Target, a phage-barnase/EndoU/colicin E5/D/RelE-like nuclease 3 domain-containing protein from the DPANN group (possibly one domain of it): MGIIFEVIDKINRKIHLSMERWSHIRQHHPNVEYSEEVRETLLHPDKIIMDEREGVENCFKYFKHKNQKSRFLKVVVRFLNTNGFVLSAHFVRDIR
Starting binder, a nanobody: EVQLVESGGGLVQAGGSLRLSCVASGITLSKHHMAWYRQPPGNERDWVATIYKSRTLYADSVKGRFTVSRDNAKNTLYLQMNSLEPEDTATYYCWDLQNNIWGQGTLVTVSS

Residues are numbered sequentially along each chain as shown, so the nanobody positions do not follow an antibody numbering scheme. All structures and outcomes below are computed; no experiment has tested any of them.

The site on the target is a compact patch of strand residues (Asp9, Asn12, Arg13, Asp46, Lys47, Ile48, Met50 and Glu57) and loop residues (Lys10, Ile11 and Pro45). Its middle is greasy, with Ile11, Ile48 and Met50, while charged side chains surround it: Lys10, Arg13 and Lys47 are positive, and Asp9, Asp46 and Glu57 are negative.

In the starting model, the nanobody's His33, in CDR1, rests against Ile11 and Met50 and hydrogen-bonds to Arg13 and Glu57. From the framework, Tyr37 hydrogen-bonds to the backbone of Lys10, and Trp47 covers Ile11 and Asn12. In CDR2, Thr50 touches Ile11, Tyr52 touches Met50, and Arg55 and Leu57 reach the target's Asn81 and Thr82. In CDR3, Trp95 lies on Lys10 and Ile11, Leu97 sits against Ile11 and Ile48, Gln98 pairs backbone to backbone with Ile48 while also contacting Met50, and Asn99 hydrogen-bonds to Lys47.

Each candidate below is built from the parent, meaning the best design so far, and a candidate predicted to be better becomes the next parent.

The first candidate carries two mutations, Thr50 to Ile in CDR2 and Asn99 to His in CDR3. It seems that this pair, when placed in the parent, is strongly unfavorable to predicted binding. In the parent, Thr50 touches the target's Ile11 and Asn99 hydrogen-bonds to Lys47; the model of the double mutant no longer settles on a reliable binding arrangement. Histidine can carry positive charge, which may sit poorly beside Lys47, but the two changes were made together and neither can be blamed alone. The parent is unchanged.

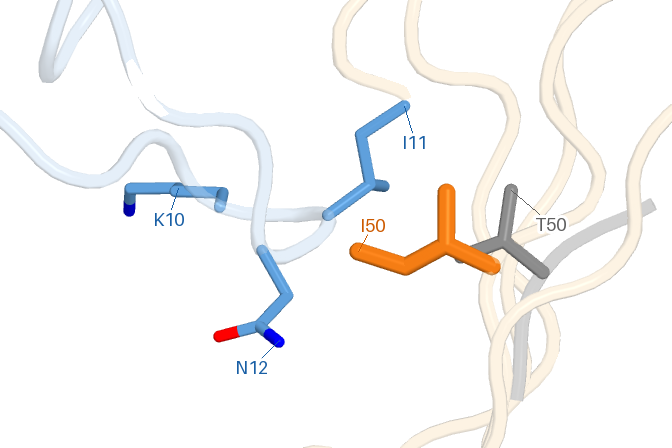
Thr50 to Ile, with the old side chain in gray, the new one in orange and the target's Lys10, Ile11 and Asn12 in blue, the variant being laid onto the earlier design's pose. Only one of the repeated predictions is pictured each time, with dashes for its possible hydrogen bonds; the text goes by what most predictions agree on, which may be fewer bonds.

The next candidate combines Leu57 to Asn in CDR2 with Leu97 to Ile in CDR3. The variant behaves, in the model, as a badly compromised binder. Leu57 had rested on the target's Thr82, and Leu97 on Ile11 and Ile48; neither replacement can be placed with confidence. Isoleucine is as greasy as leucine and of the same size, so the old contacts do not explain the loss, nor do they show which mutation matters more. The parent stays as it was.

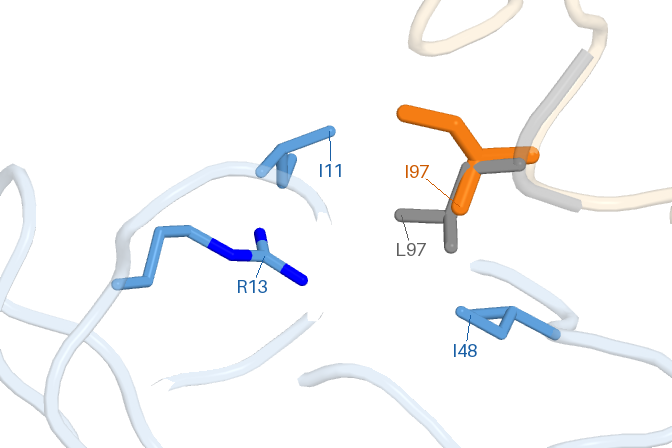
Leu97 to Ile, shown with the target's Ile11, Arg13 and Ile48.

A single mutation follows in CDR1, His33 to Tyr. The binder bearing it is predicted to engage the target far less tightly than the parent does. His33 touches Ile11 and Met50 and hydrogen-bonds to Arg13 and Glu57, whereas the model gives no dependable position for Tyr33. Tyrosine is also aromatic and can also hydrogen-bond, so the contacts leave this result unexplained. The mutation is not kept.

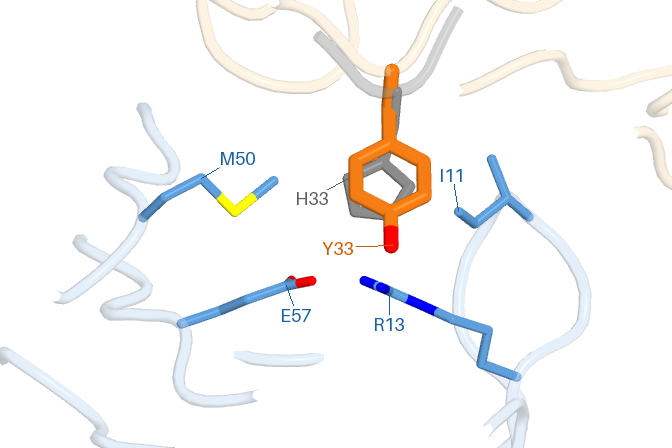
His33 to Tyr, shown with the target's Ile11, Arg13, Met50 and Glu57.

Leu97 is then changed by itself, to Thr. The mutation renders the binder much less potent, by prediction, at binding the target. Leu97 fills the greasy space between the target's Ile11 and Ile48, and with threonine the modelled complex loses its definition. Threonine is smaller and more polar, which probably suits two isoleucines poorly. Leu97 remains in the parent.

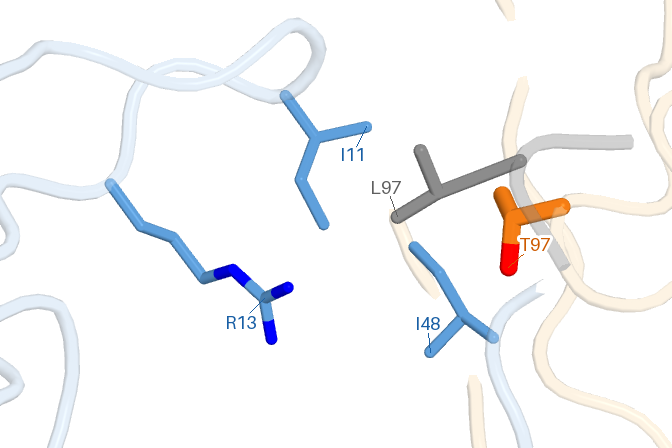
Leu97 to Thr, shown with the target's Ile11, Arg13 and Ile48.

Another double candidate pairs His33 to Phe in CDR1 with Leu57 to Gly in CDR2. It seems that this combination, when placed in the parent, is highly unfavorable to predicted binding. His33 had joined greasy contact with Ile11 and Met50 to hydrogen bonds with Arg13 and Glu57, and Leu57 had touched Thr82; the new model is too uncertain to assign contacts to either position. Phenylalanine keeps an aromatic ring but its side chain cannot hydrogen-bond, a likely handicap beside two charged residues, though the glycine was introduced at the same time. Neither mutation is carried forward.

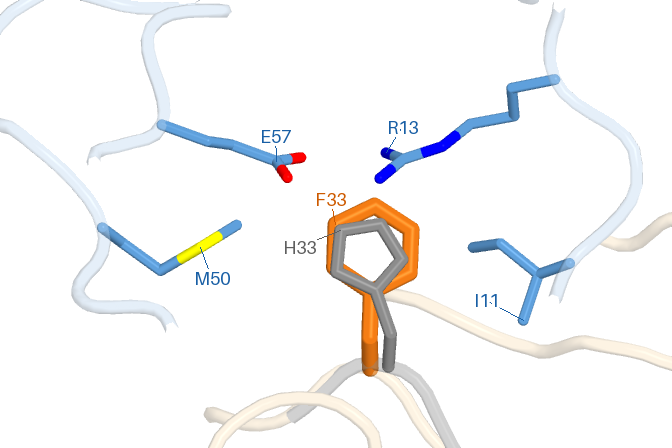
His33 to Phe, shown with the target's Ile11, Arg13, Met50 and Glu57.

The next candidate joins Ala35 to Val in CDR1 with Leu97 to Met in CDR3. The variant behaves as an improved binder in the predictions, by a plain margin. Ala35 had made only marginal contact with the target's Ile11, and Val35 now rests firmly against it. Met97 keeps Leu97's contacts with Ile11 and Ile48. Elsewhere, Tyr37 adds contact with Lys10, while His33 loses its hydrogen bond to Arg13 and Trp95 its contact with Ile11. The added greasy surface over Ile11 may help, but the two mutations cannot be separated. Both enter the new parent.

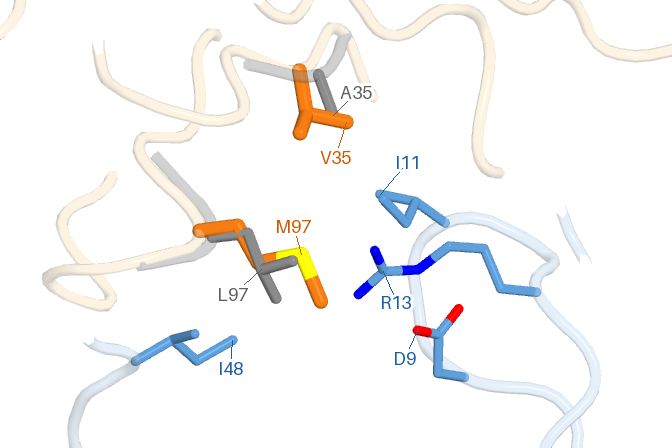
Ala35 to Val and Leu97 to Met, shown with the target's Asp9, Ile11, Arg13 and Ile48.

From this parent, a candidate takes Val35 to Phe in CDR1 and Tyr52 to His in CDR2. The binder bearing both is predicted to engage the target far less tightly than the parent does. Val35 had been set against Ile11 and Tyr52 against Met50, and the model cannot place either new side chain with confidence. Phenylalanine is much bulkier than valine and may not fit, while histidine offers Met50 a smaller, more polar surface than tyrosine. The result belongs to the pair, and the parent keeps Val35 and Tyr52.

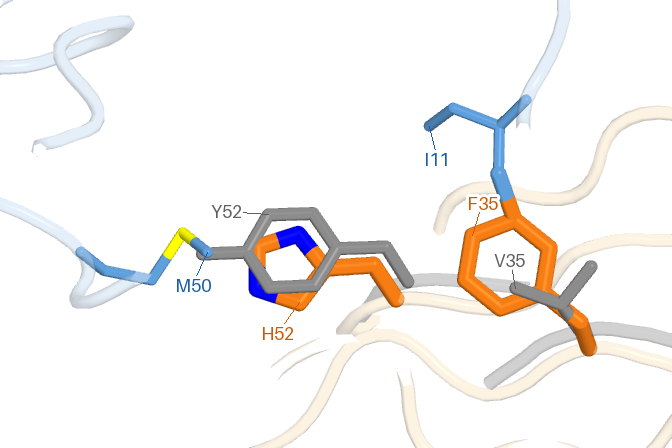
Val35 to Phe and Tyr52 to His, shown with the target's Ile11 and Met50.

His33 to Tyr now returns, alone, in a parent that carries Val35 and Met97. The mutation renders the binder much more potent, by prediction, at binding the target. His33 had touched Ile11 and Met50 and hydrogen-bonded to Glu57. Tyr33 keeps all of that, adds contact with Glu57 and hydrogen-bonds to Arg13 as well. A larger aromatic side chain with a polar hydroxyl plausibly suits a spot where greasy and charged residues meet. The same mutation failed in the starting design, so its predicted value depends on the surrounding sequence, in a way the contacts do not explain. Tyr33 joins the parent.

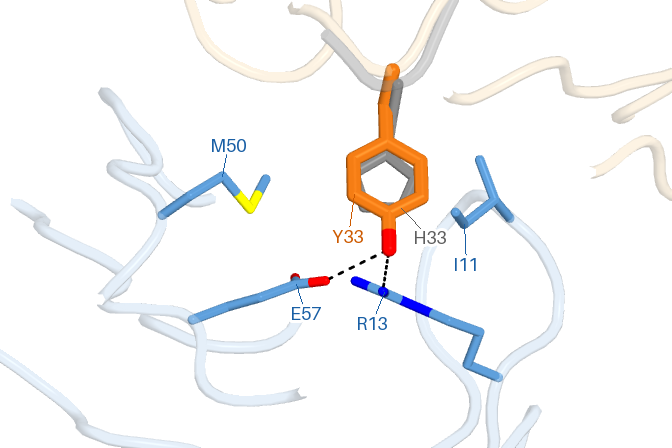
His33 to Tyr in the later parent, shown with the target's Ile11, Arg13, Met50 and Glu57.

The following candidate changes Val35 to Met in CDR1 and Arg55 to His in CDR2. It seems that the two together, when placed in the parent, are very unfavorable to predicted binding. Val35 had pressed on Ile11 and Arg55 on Asn81, and neither contact can be read reliably from the new model. Methionine is greasy like valine but longer, so size may again be the difficulty at position 35, although the loss of Arg55 could equally be responsible. Both mutations are dropped.

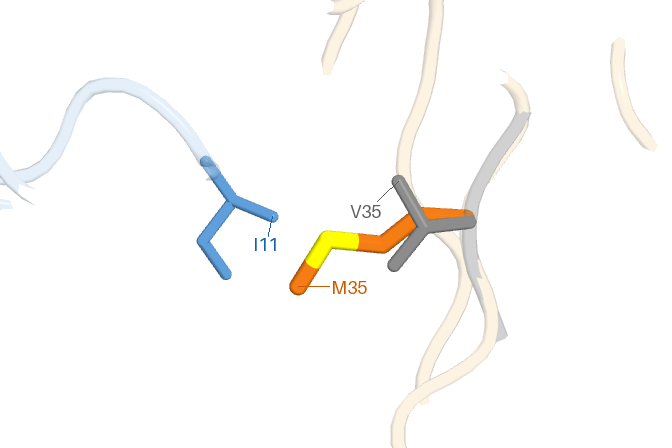
Val35 to Met, shown with the target's Ile11, the variant being laid onto the earlier design's pose.

In CDR3, Gln98 is changed to Trp. The variant behaves as a severely compromised binder in the predictions. Gln98 pairs with Ile48 through its backbone, and its side chain lies on Ile48 and Met50; with Trp98 no trustworthy arrangement emerges. The likeliest reason is bulk, since tryptophan is far larger than glutamine. Gln98 stays.

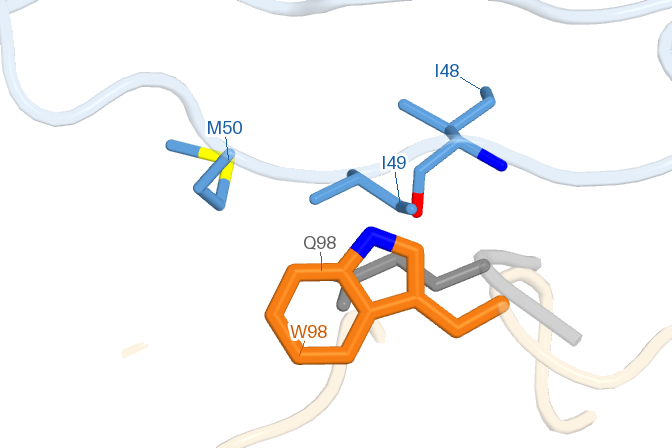
Gln98 to Trp, shown with the target's Ile48, Ile49 and Met50.

Position 98 changes again, Gln98 to Phe, this time with Trp95 to Ile, also in CDR3. The binder bearing both mutations is predicted to engage the target far less tightly than the parent does. Gln98 had its backbone pairing with Ile48 and its contact with Met50, and Trp95 covered Lys10; the model is now unsure of both positions. Phenylalanine is another bulky, nonpolar replacement for glutamine, and isoleucine lacks the broad aromatic surface that tryptophan lays on Lys10. Either could contribute, and neither is retained.

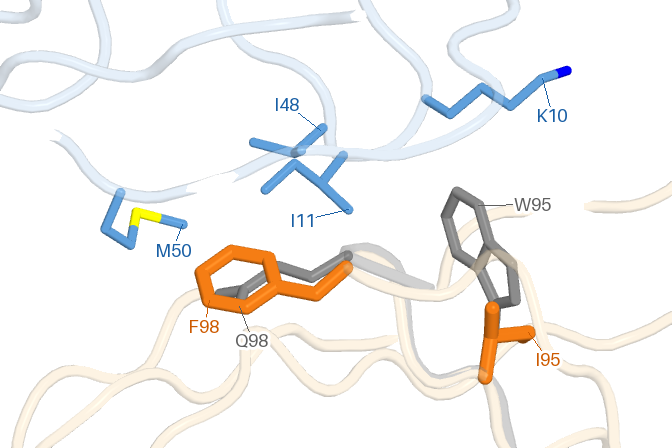
Trp95 to Ile and Gln98 to Phe, shown with the target's Lys10, Ile11, Ile48 and Met50, the variant being laid onto the earlier design's pose.

The next candidate pairs Leu57 to Gly in CDR2 with Gln98 to Asn in CDR3. Together they render the binder more potent, by prediction, at binding the target, and the gain is plain. Gly57 gives up Leu57's contact with Thr82 and makes no lasting contact of its own. Asn98 gives up Met50 but keeps the backbone pairing with Ile48, and its side chain adds a hydrogen bond to the backbone of that residue. Thr50 also regains contact with Ile11. The extra hydrogen bond is a reasonable source of the gain, though the glycine's share is unknown. Both mutations enter the parent.

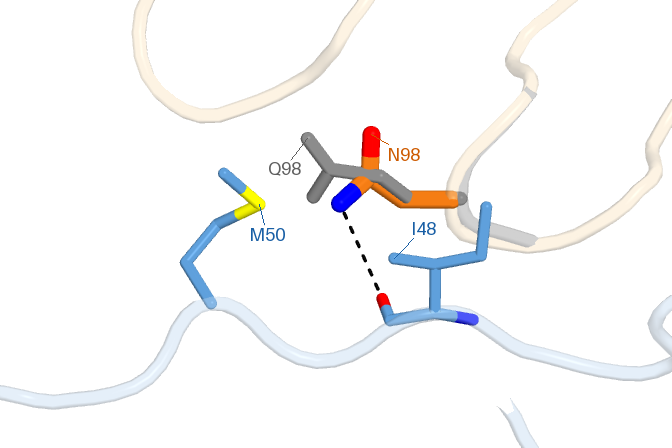
Gln98 to Asn, shown with the target's Ile48 and Met50.

Asn98 is next changed to Ser, with nothing else altered. It seems that this mutation, when placed in the parent, is highly unfavorable to predicted binding. Ser98 preserves the backbone pairing with Ile48, but the side chain's hydrogen bond to the Ile48 backbone and its contact with that residue both disappear. Serine is polar yet shorter than asparagine, and probably cannot replace what the longer side chain provides. Asn98 is kept.

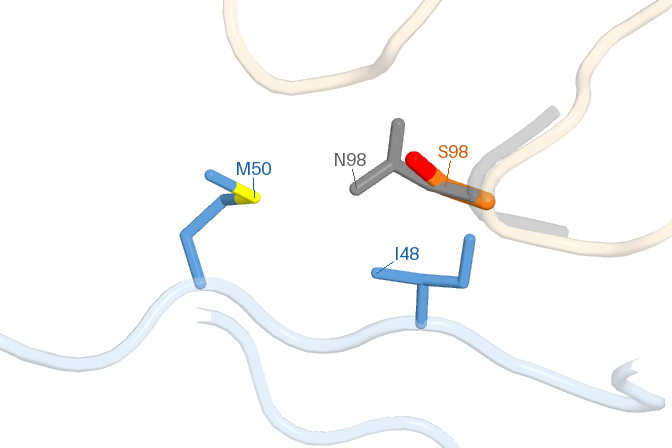
Asn98 to Ser, shown with the target's Ile48 and Met50.

A double candidate then takes Tyr33 to Trp in CDR1 and Tyr52 to Ile in CDR2. The variant behaves as a much compromised binder in the predictions. Trp33 still has plenty to touch, lying against Arg13, Ile48, Met50 and Glu57, but Tyr33's hydrogen bonds to Arg13 and Glu57 are gone, as is its contact with Ile11. Ile52 loses Tyr52's hold on Met50 and only grazes Ile11. Broad contact at position 33 apparently does not make up for these losses, though their separate weights are unknown. The parent keeps both tyrosines.

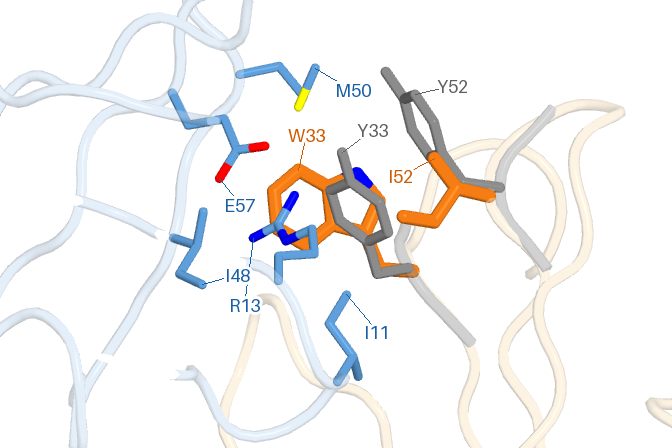
Tyr33 to Trp and Tyr52 to Ile, shown with the target's Ile11, Arg13, Ile48, Met50 and Glu57.

Tyr33 to Ala in CDR1 comes together with Trp95 to Tyr in CDR3. The binder bearing this pair is predicted to engage the target far less tightly than the parent does. Tyr33 had supplied contacts with Ile11, Met50 and Glu57 and hydrogen bonds to Arg13 and Glu57, while Trp95 lay on Lys10; the model now offers no settled interface. Alanine's small side chain can neither cover that area nor hydrogen-bond, a likely cause, but the change at Trp95 is not isolated. Neither mutation is adopted.

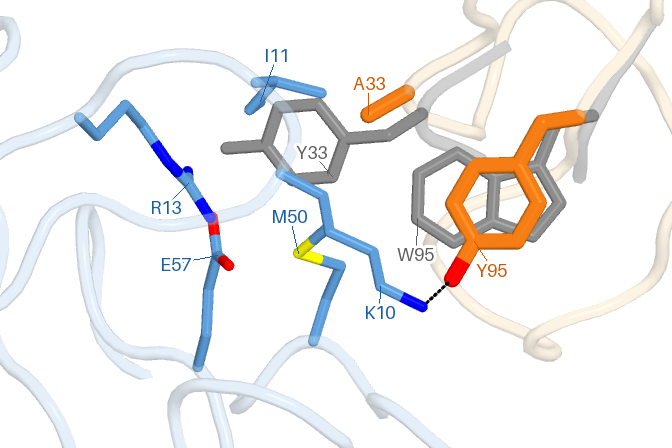
Tyr33 to Ala and Trp95 to Tyr, shown with the target's Lys10, Ile11, Arg13, Met50 and Glu57.

In the next candidate, Asn100 in CDR3 becomes Gln. The mutation renders the binder neither more nor less potent, by prediction, at binding the target. Asn100 makes only slight contact with Pro45 and Asp46, and the longer Gln100 settles against both. At the same time, the neighboring Asn99 loses its hydrogen bond to Lys47. The gain and the loss may roughly cancel. The parent keeps Asn100.

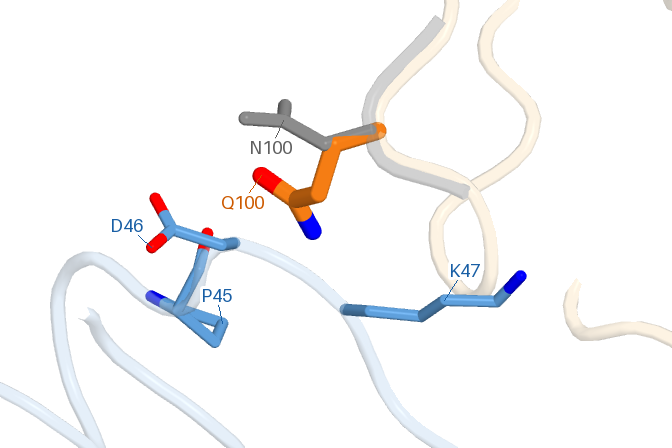
Asn100 to Gln, shown with the target's Pro45, Asp46 and Lys47.

The best design overall is therefore the parent with Tyr33, Val35, Gly57, Met97 and Asn98. It is predicted to be far better than the starting nanobody, and its modelled interface is a confident one.

Final binder: EVQLVESGGGLVQAGGSLRLSCVASGITLSKHYMVWYRQPPGNERDWVATIYKSRTGYADSVKGRFTVSRDNAKNTLYLQMNSLEPEDTATYYCWDMNNNIWGQGTLVTVSS

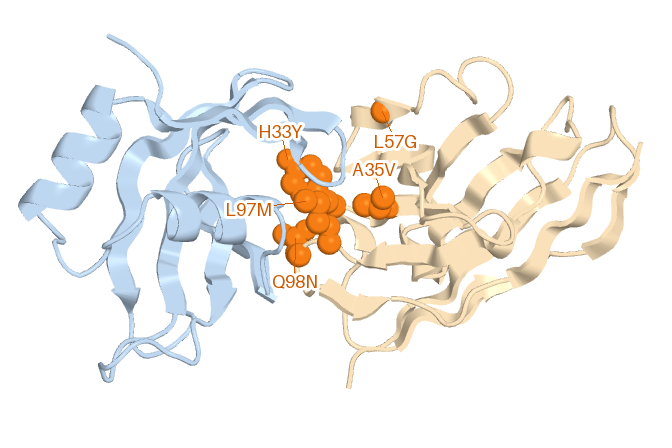
The whole final complex, with the target in pale blue, the binder in pale orange and the side chains that differ from the start as orange spheres.

What the predictions favor against this target is a greasy center edged with well-placed polar groups. Position 33 carries much of the interface and favors tyrosine, which covers Ile11 and Met50 while hydrogen-bonding to Arg13 and Glu57. Its benefit appeared only after Val35 and Met97 were in place, and the phenylalanine, tryptophan and alanine versions all failed alongside a second mutation. Position 35 favors a modest greasy side chain against Ile11; valine was accepted, while phenylalanine and methionine fell in pairs. Position 97 needs a greasy side chain between Ile11 and Ile48. Methionine served there, threonine alone did not, and isoleucine failed in company.

Position 98 favors asparagine, whose side chain can hydrogen-bond to the backbone of Ile48. Serine and tryptophan each failed alone, so a side chain that is too short or too bulky is best avoided. Tyr52 on Met50 and Trp95 on Lys10 are prudent to keep, although their replacements were only tried in pairs. The same caution applies to Thr50 near Ile11 and Asn99 near Lys47. Position 57 can evidently do without its contact, since glycine sits there in the best design, and position 100 tolerates glutamine without predicted gain.